A surface that mixes hydrocarbon with charge poses two problems for a binder, which must cover the nonpolar side chains without leaving nearby charged groups short of partners. The site studied here, on a bacterial transposase, was such a surface, built from helices and strands that carried leucines and aromatic rings among acidic and basic residues. The binder was a 113-residue nanobody, numbered sequentially along its chain. No measurements entered this account, and every structure and effect was predicted.

Target sequence: MTRPRSELVSPADTPYYHCVCRCVRRAFLCGEDRFTNTDYSHRKQWVLERLALLGEVFTIELCAYAVMSNHYHLVVHLNPKRAESLSDTEVAERWAKLFTWPIMVGRYLAGKLTTDAEKQVAIDIIQQWRERLSDISWYMRCLNEHIARKANEEDKCKGRFWEGRFKSQAILDEAGLLACMTYVDLNPLRAGVVDTPEQSVDVSIH

Starting nanobody: QVQLQESGGGLVQAGGSLRLSCAASGNIPPFFFMGWYRQAPGKEREFVAAILSDEVTAYADSVKGRFTISRDNAKNTVYLQMNSLKPEDTAVYYCASAGRIYWGQGTQVTVSS

Predicted structure:
């Protein structure tokens, strides 16, 4: 009786991910655009402020980040068990930091619903949100849509800011986590180097 | 939202020990990623140790076996026990949280030969 133990840990079950998202050609996430002599370094602060808010909402722990001129990296830890431990009120209050409650949820939490059918509708909505609080796709959407909106407002344009969906890689063990965190940690050091001619080469080709 | 304050740095002889503390205040969720970084004069800031929300620890190769990171959730404090200190451990030590969104002001560690 010697079958492989494939069910202990799988990429779909790992709580750790390395995520990357890249701007479209000619869009800047941060740093200086030497072609137009425009400095976008303030946009790094937009990313940091949004990541801080997302940390209050989601049960997803940010382990590392790097914000480069045209892309960013995150290392995150998904914590669905923490989401399971939250009360319905706590879930709804977290969700409200980003989205408006449907009336049914507000009435449920205020104790104003009188039928079990109405209560069940509200409970199902809150349970959907609870699942989203540890969902990496919802987390990344809330980050990316916010940054794109701010950048488009600043640039007075309506085009795509991000080249496509974020890319993610499951991190399967502690050694992989350390290696990935070390790699991502080094990118802020390279951001200091990003103010070099090397940083402007991709922009100058346009 | 989260404020970090390091303490415990100082001057110590090679081979000695120090214990750094990082007290966190503000709106601190439980099981919060915490890390220690250091920056020697003229060098880039480098990773030292981290403790993750699931209590997994990670250490830079240069400090493995000598440094130990730990946490006291009741005090919202993370510790770095530094043993067998070497002159190359001389640096300003920074505490960081939430993937380095939040940083402390740093505490100087000087190891004399």
């Amino acid at each position: 009786m010697t079958r492989p133990r494939s069910e202990l840990v799988s990429p779909a079950d790992t709580p750790y991910y390395h995520c990357v998202c890249r701007c479209v050609r000619r869009a800047f996430l941060c740093g200086e655009d030497r072609f137009t002599n425009t400095d976008y370094s303030h946009r790094k602060q937009w990313v940091l402020e949004r990541l801080a808010l997302l940390g209050e909402v989601f049960t997803i722990e940010l382990c590392a980040y790097a914000v480069m001129s045209n892309h960013y990296h995150l290392v995150v830890h998904l914590n669905p068990k923490r989401a399971e431990s939250l009360s319905d009120t706590e879930v709804a209050e977290r969700w409200a930091k980003l989205f408006t409650w449907p009336i049914m949820v507000g009435r449920y939490l205020a104790g104003k619903l009188t039928t079990d059918a109405e209560k069940q509708v509200a409970i199902d909505i809150i349970q959907q949100w609870r699942e989203r609080l540890s969902d990496i796709s919802w987390y990344m959407r809330c980050l990316n849509e916010h940054i794109a909106r701010k950048a488009n407002e600043e640039d007075k344009c309506k085009g795509r800011f991000w080249e496509g969906r974020f890319k993610s890689q499951a991190i399967l063990d502690e050694a992989g986590l350390l290696a990935c965190m070390t790699y991502v940690d080094l990118n802020p050091l390279r951001a200091g180097v990003v103010d070099t001619p090397e940083q402007s080469v991709d922009v100058s080709i346009h | 939202q989260v404020q970090l304050q390091e303490s415990g740095g100082g001057l110590v002889q090679a081979g000695g020990s120090l214990r750094l503390s990082c007290a966190a205040s503000g709106n601190i969720p439980p099981f919060f990623f915490m890390g220690w970084y250091r920056q020697a004069p003229g060098k880039e800031r480098e990773f030292v140790a981290a403790i993750l929300s699931d209590e997994v620890t990670a250490y830079a190769d240069s400090v493995k076996g000598r440094f130990t990171i730990s946490r006291d959730n009741a005090k919202n404090t993370v510790y770095l026990q530094m043993n067998s200190l070497k002159p190359e451990d001389t640096a300003v030590y920074y505490c960081a949280s939430a993937g380095r969104i939040y940083w402390g002001q740093g505490t100087q560690v000087t190891v004399s030969s």

Each variant was made from the best design so far, called the reference, and compared with it.

The first variant carried P29D in CDR1, where the proline had no steady contact with the target. In this binder, the edit was predicted to boost binding. D29 formed salt bridges with the target's R82 and R94, probably supplying a complementary charge that proline could not, and binder I101 gained packing against target A52. The edit was kept.

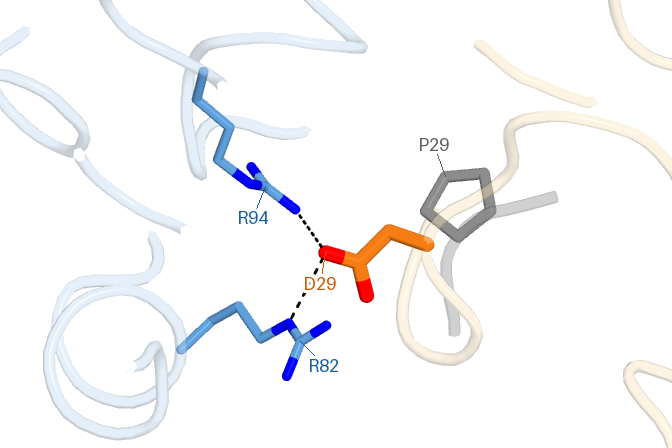
P29D beside target R82 and R94, with the old side chain in gray, the new one in orange and target residues in blue. Throughout, dashed lines are the polar contacts of just the one model drawn; the text follows the consensus of the predictions, so the two can differ.

F32Y/I101L altered CDR1 and CDR3 together. F32 had rested on target G55, and I101 on L51, A52, L62 and Y65. Predicted binding after these edits improved. In a shifted pose, Y32 lay against target T59, I60 and E61, while L101 retained the isoleucine's partners and also reached L48. Either broader contact could have helped, and both edits passed into the reference.

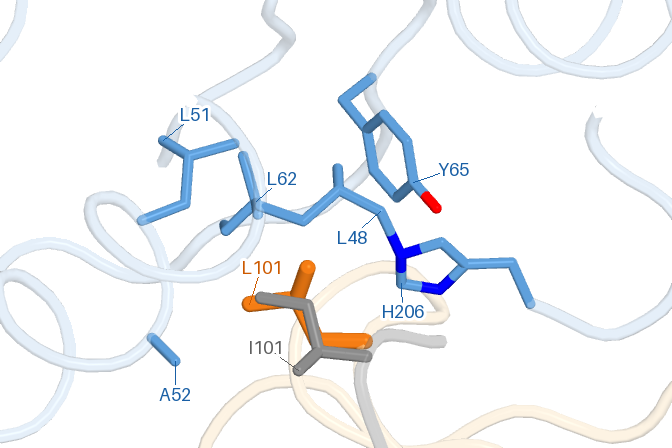
I101L among target L48, L51, A52, L62 and Y65.

In A50L/G99D, the CDR2 alanine had only grazed target M181, whereas the CDR3 glycine had shared a backbone hydrogen bond with target L62. Introducing the pair was expected to lower binding sharply, and no reliable complex emerged. A side chain at 99 may have obstructed the close approach of the two backbones, although the larger residue at 50 could also have been responsible.

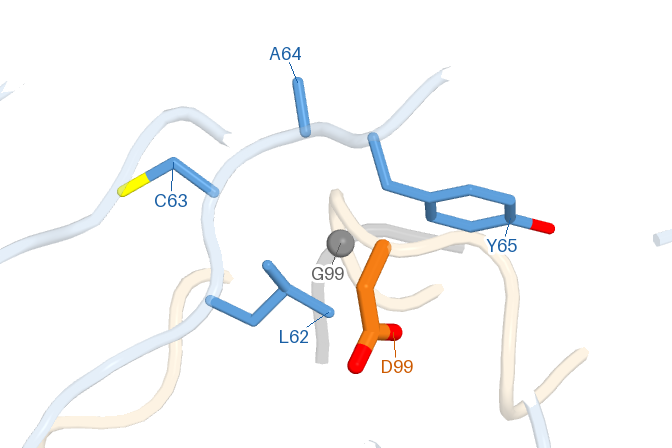
G99D laid onto the reference pose, near target L62, C63, A64 and Y65.

D54E/G99E replaced the same glycine along with CDR2 residue D54, which had hydrogen-bonded to target R3 and Y16 and packed against H77. When these edits entered the reference, modelled binding declined steeply. The nanobody again could not be placed with confidence. Both variants with an acid at 99 thus suggested a need for glycine, though neither tested that position alone.

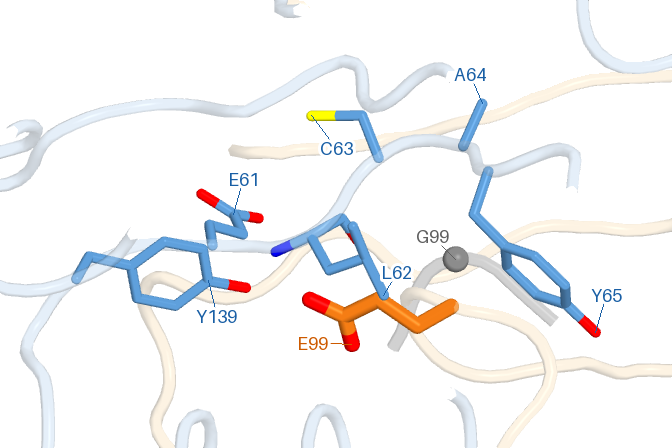
G99E laid onto the reference pose, beside target residues E61 to Y65.

F33H/A98N came next. In CDR1, F33 had packed against target E61, C63 and M181 and made a backbone hydrogen bond to E61, while A98 in CDR3 had brushed L62. In this binder, the edits reduced predicted binding. The pose moved, H33 lost the hydrogen bond and M181, and N98 gained nothing. Binder L52 took up M181, but several CDR1 and CDR2 contacts lapsed. A polar ring may have suited the methionine poorly, or the asparagine may have disturbed CDR3.

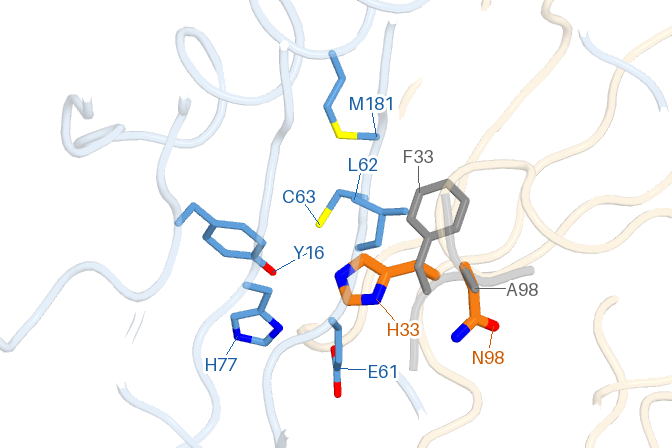
F33H/A98N with target E61, L62, C63 and M181.

F33S/L101Q/Y102P changed F33 again, together with L101, which sat in the target's hydrophobic pocket around L51 and L62, and Y102, which lightly touched A52. Computed binding after these edits was greatly reduced, with no dependable pose. Two nonpolar contacts had turned polar and a proline now constrained CDR3, so several causes were plausible.

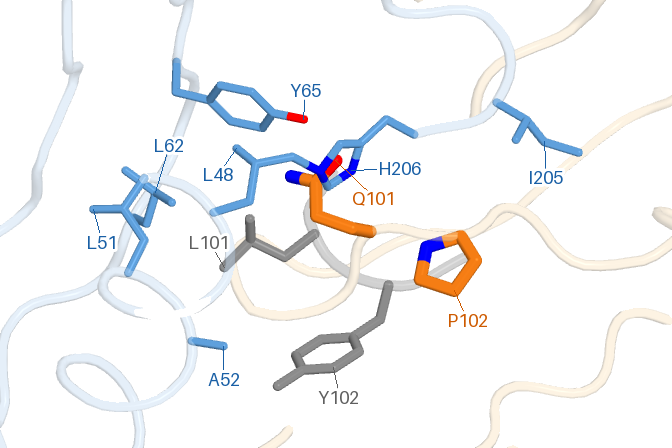
L101Q/Y102P laid onto the reference pose, near target L48, L51, A52, L62 and Y65.

P30N replaced the remaining CDR1 proline, which had no persistent partner on the target. Introducing it was predicted to raise binding. N30 hydrogen-bonded to target E56, and the pose adjusted so that binder Y32 left T59 to pack against and hydrogen-bond with Y16. The new bonds apparently outweighed both the loss of F33's contacts with target E61 and the approach of D29 to that like-charged residue. This variant became the reference.

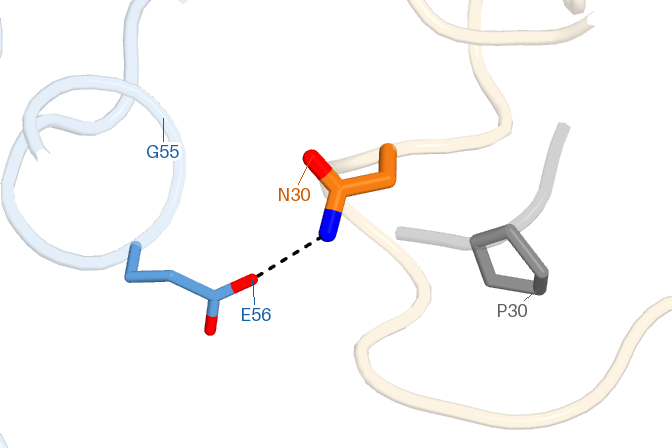
P30N near target G55 and E56, with the old binder laid onto the new pose.

F33V/L101W shrank the residue covering target C63 and M181 and enlarged the one in the hydrophobic pocket. When the pair was introduced, predicted binding fell drastically, and no credible complex was obtained. Tryptophan was probably too bulky for a space that accommodated leucine, although its effect was not separated from the valine's.

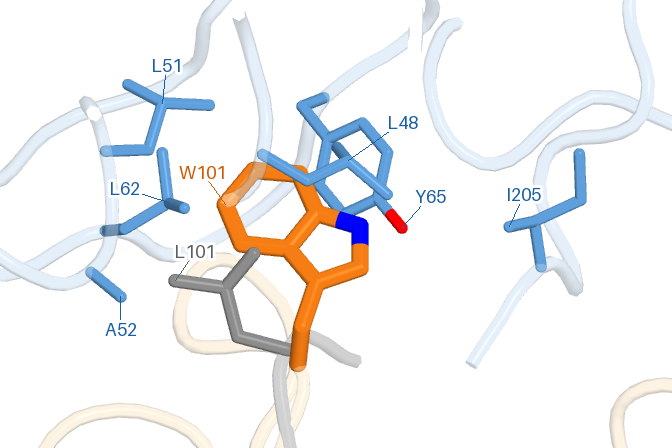
L101W laid onto the reference pose, among target L48, L51, A52, L62 and Y65.

T57S removed a methyl group from a CDR2 residue in marginal contact with target L178. In this binder, the edit did not appreciably alter modelled binding. Serine remained just as peripheral despite a shift in pose, so the methyl seemed to contribute little. The reference kept its threonine.

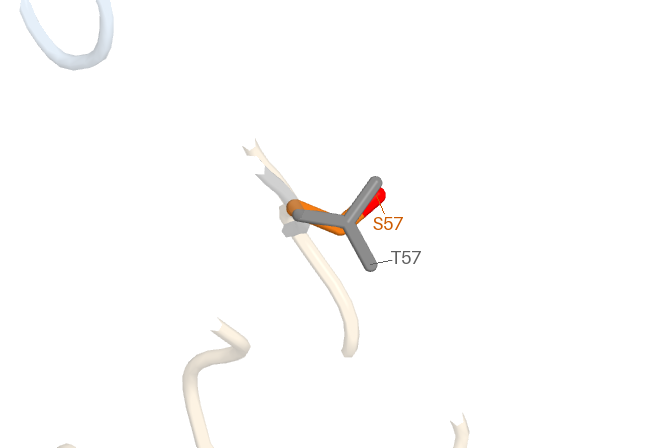
T57S, with no target residue close enough to be drawn.

F33V/A98N combined two edits seen separately before, at the phenylalanine on target C63 and M181 and the alanine skirting L62. Predicted binding after these edits was reduced. In the altered pose, V33 reached only C63, N98 still made little contact, and binder D54 lost its hydrogen bond to target Y16. Both variants containing N98 had lost the contact between position 33 and M181, leaving either position a possible cause.

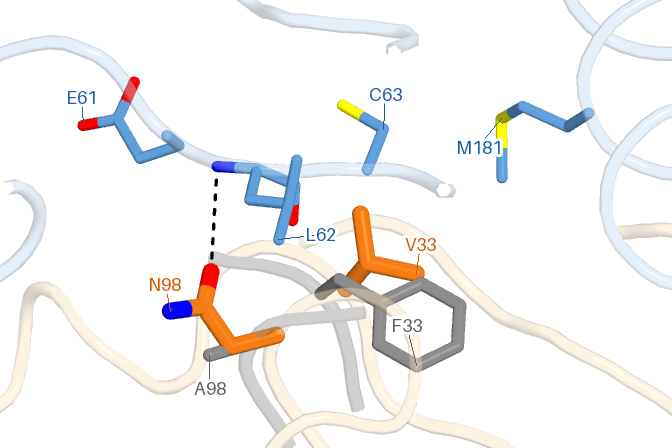
F33V/A98N with target E61, L62, C63 and M181.

V56R placed a long, charged side chain in CDR2 where valine had packed against target E174 and L178. Introducing it was expected to lower binding. The arginine formed no salt bridge with E174 and lay against target Y16 instead, while binder Y32 lost its hold on that ring as the pose shifted. A compact nonpolar residue appeared better suited to this helical face.

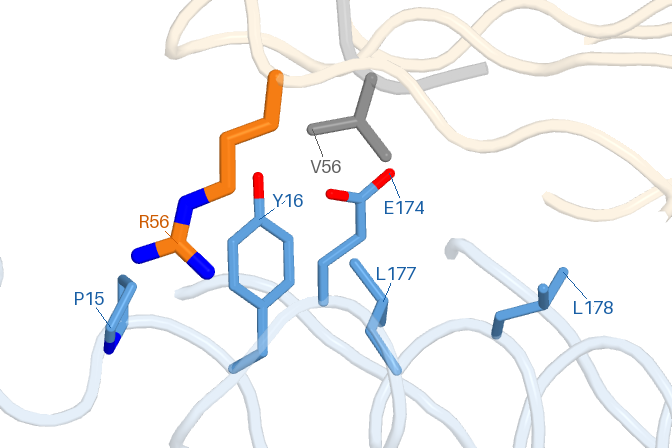
V56R with target Y16, E174, L177 and L178.

S53R changed a CDR2 serine that by then had no stable target contact. When it was introduced into the reference, computed binding held steady. The pose moved, but the arginine found no lasting partner either, which probably explained the indifference. It was not retained.

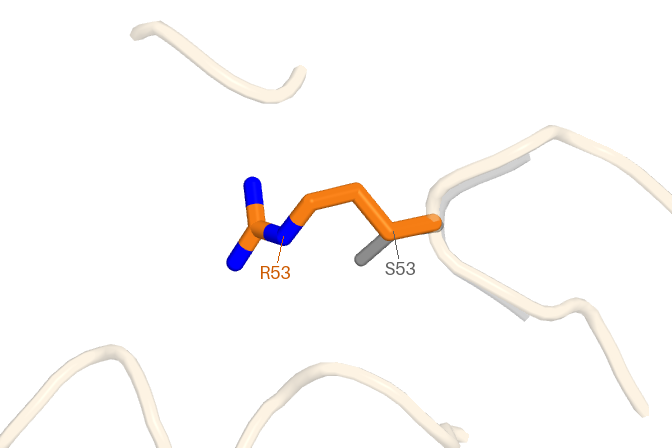
S53R, with no target residue near enough to be shown.

Y32F/F33L/R100N altered three contacting residues. Y32 had hydrogen-bonded to target Y16 and H77, F33 had covered C63 and M181, and R100 in CDR3 had bound the backbone of Y65 and formed a salt bridge with D185. In this binder, the edits left predicted binding about the same. F32 and L33 preserved the packing, but the polar bonds at 32 and 100 disappeared, as did those from binder D54 to Y16. New packing by binder L52 on target E174 and A58 on L178 may have compensated in the shifted pose. The reference stood.

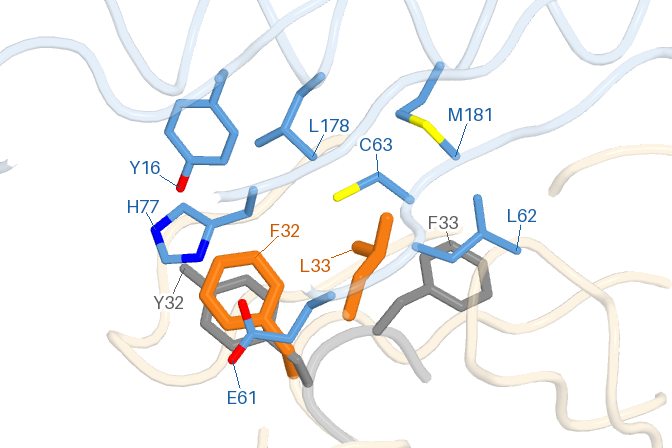
Y32F/F33L with target Y16, E61, C63, H77 and M181.

L101I restored the original residue to the pocket lined by target L48, L51, A52, L62 and Y65. Modelled binding after this edit was essentially unchanged. With some movement of the pose, isoleucine reached all five residues, suggesting that either isomer now fitted. Leucine stayed.

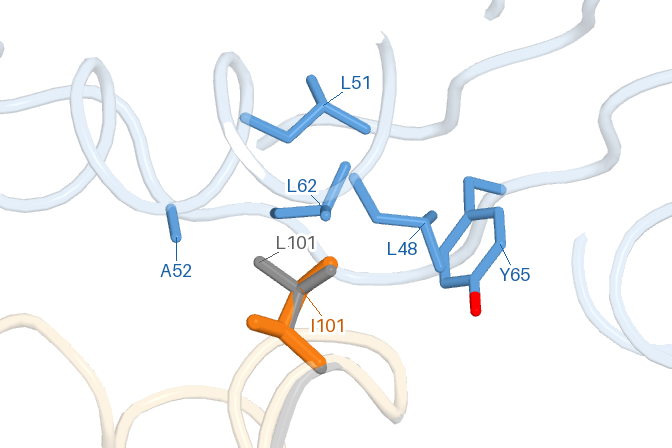
L101I among target L48, L51, A52, L62 and Y65.

Y102A truncated a CDR3 tyrosine that made only glancing contact with target A52 and E56. Introducing it was predicted to lower binding severely. The alanine had no steady contact, the pose shifted, and binder N27 lost its hydrogen bond and packing with E56. The tyrosine's own contacts did not explain so large an effect, and its ring may have supported the neighbouring loops.

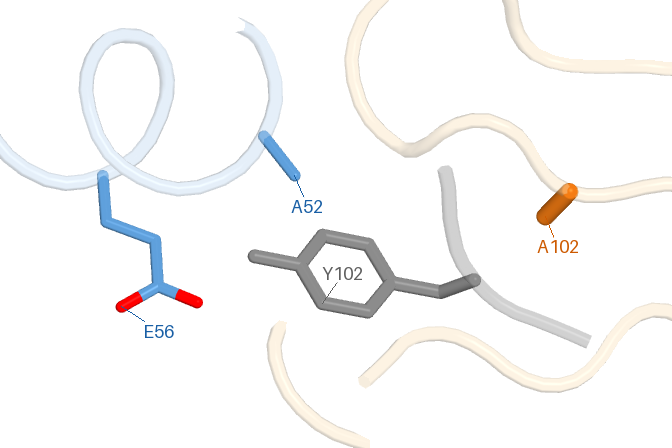
Y102A beside target A52 and E56.

In F33V/S53R/D54T, F33 had packed on target C63 and M181, S53 had lacked a partner, and D54 had hydrogen-bonded to Y16. When the three edits entered the reference, predicted binding improved. V33 held both C63 and M181, R53 formed a salt bridge with target E61, and T54 hydrogen-bonded to E174. Binder L52 moved from target Y16 onto E174 and L178, and Y32 lost its bond to H77. Because S53R alone had been neutral, the gain probably depended on the accompanying edits, perhaps through a repositioned CDR2 with one less acid near E174. All three were kept.

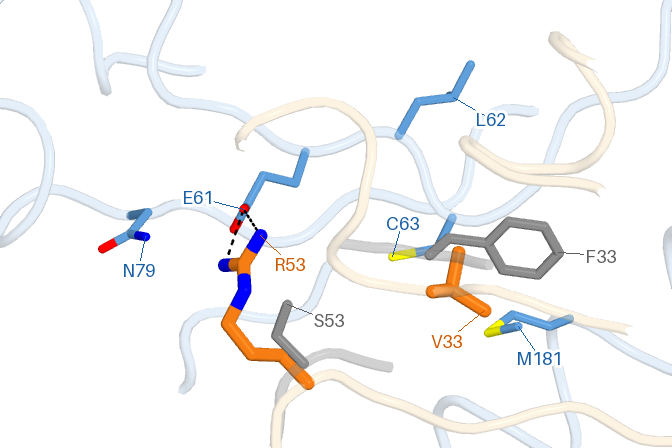
F33V/S53R with target E61, C63 and M181.

This variant, P29D/P30N/F32Y/F33V/S53R/D54T/I101L relative to the start, was the best overall. Its interface was modelled with confidence, and its predicted binding far exceeded that of the starting nanobody.

Final nanobody: QVQLQESGGGLVQAGGSLRLSCAASGNIDNFYVMGWYRQAPGKEREFVAAILRTEVTAYADSVKGRFTISRDNAKNTVYLQMNSLKPEDTAVYYCASAGRLYWGQGTQVTVSS

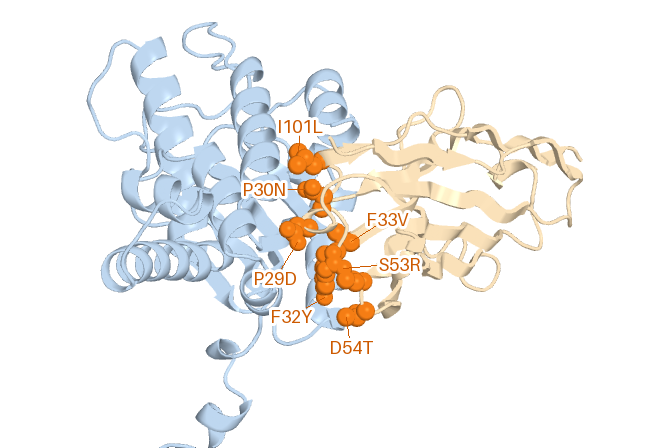
The final complex, with the target in pale blue, the binder in pale orange and side chains that differ from the start as orange spheres.

Taken together, the predictions favored a nonpolar core of modest side chains: leucine or isoleucine at binder position 101 for the pocket around target L51 and L62, a hydrophobic residue at 33 able to reach both C63 and M181, and L52 and V56 against the helix bearing L178. An aromatic ring at 32 covered target Y16 and H77. Around this core, they favored an acid at 29 for target R82 and R94, a hydrogen-bonding residue at 30 for E56 and, in combination with V33, arginine at 53 and threonine at 54 for E61 and E174. R100 paired with target D185, though it could be replaced in one combination. The predictions argued against arginine at 56 and against trimming Y102 to alanine. Less certainly, since these edits were never tested alone, they disfavored acids in place of G99, asparagine at 98, polar residues at 33, and polar or bulky residues at 101.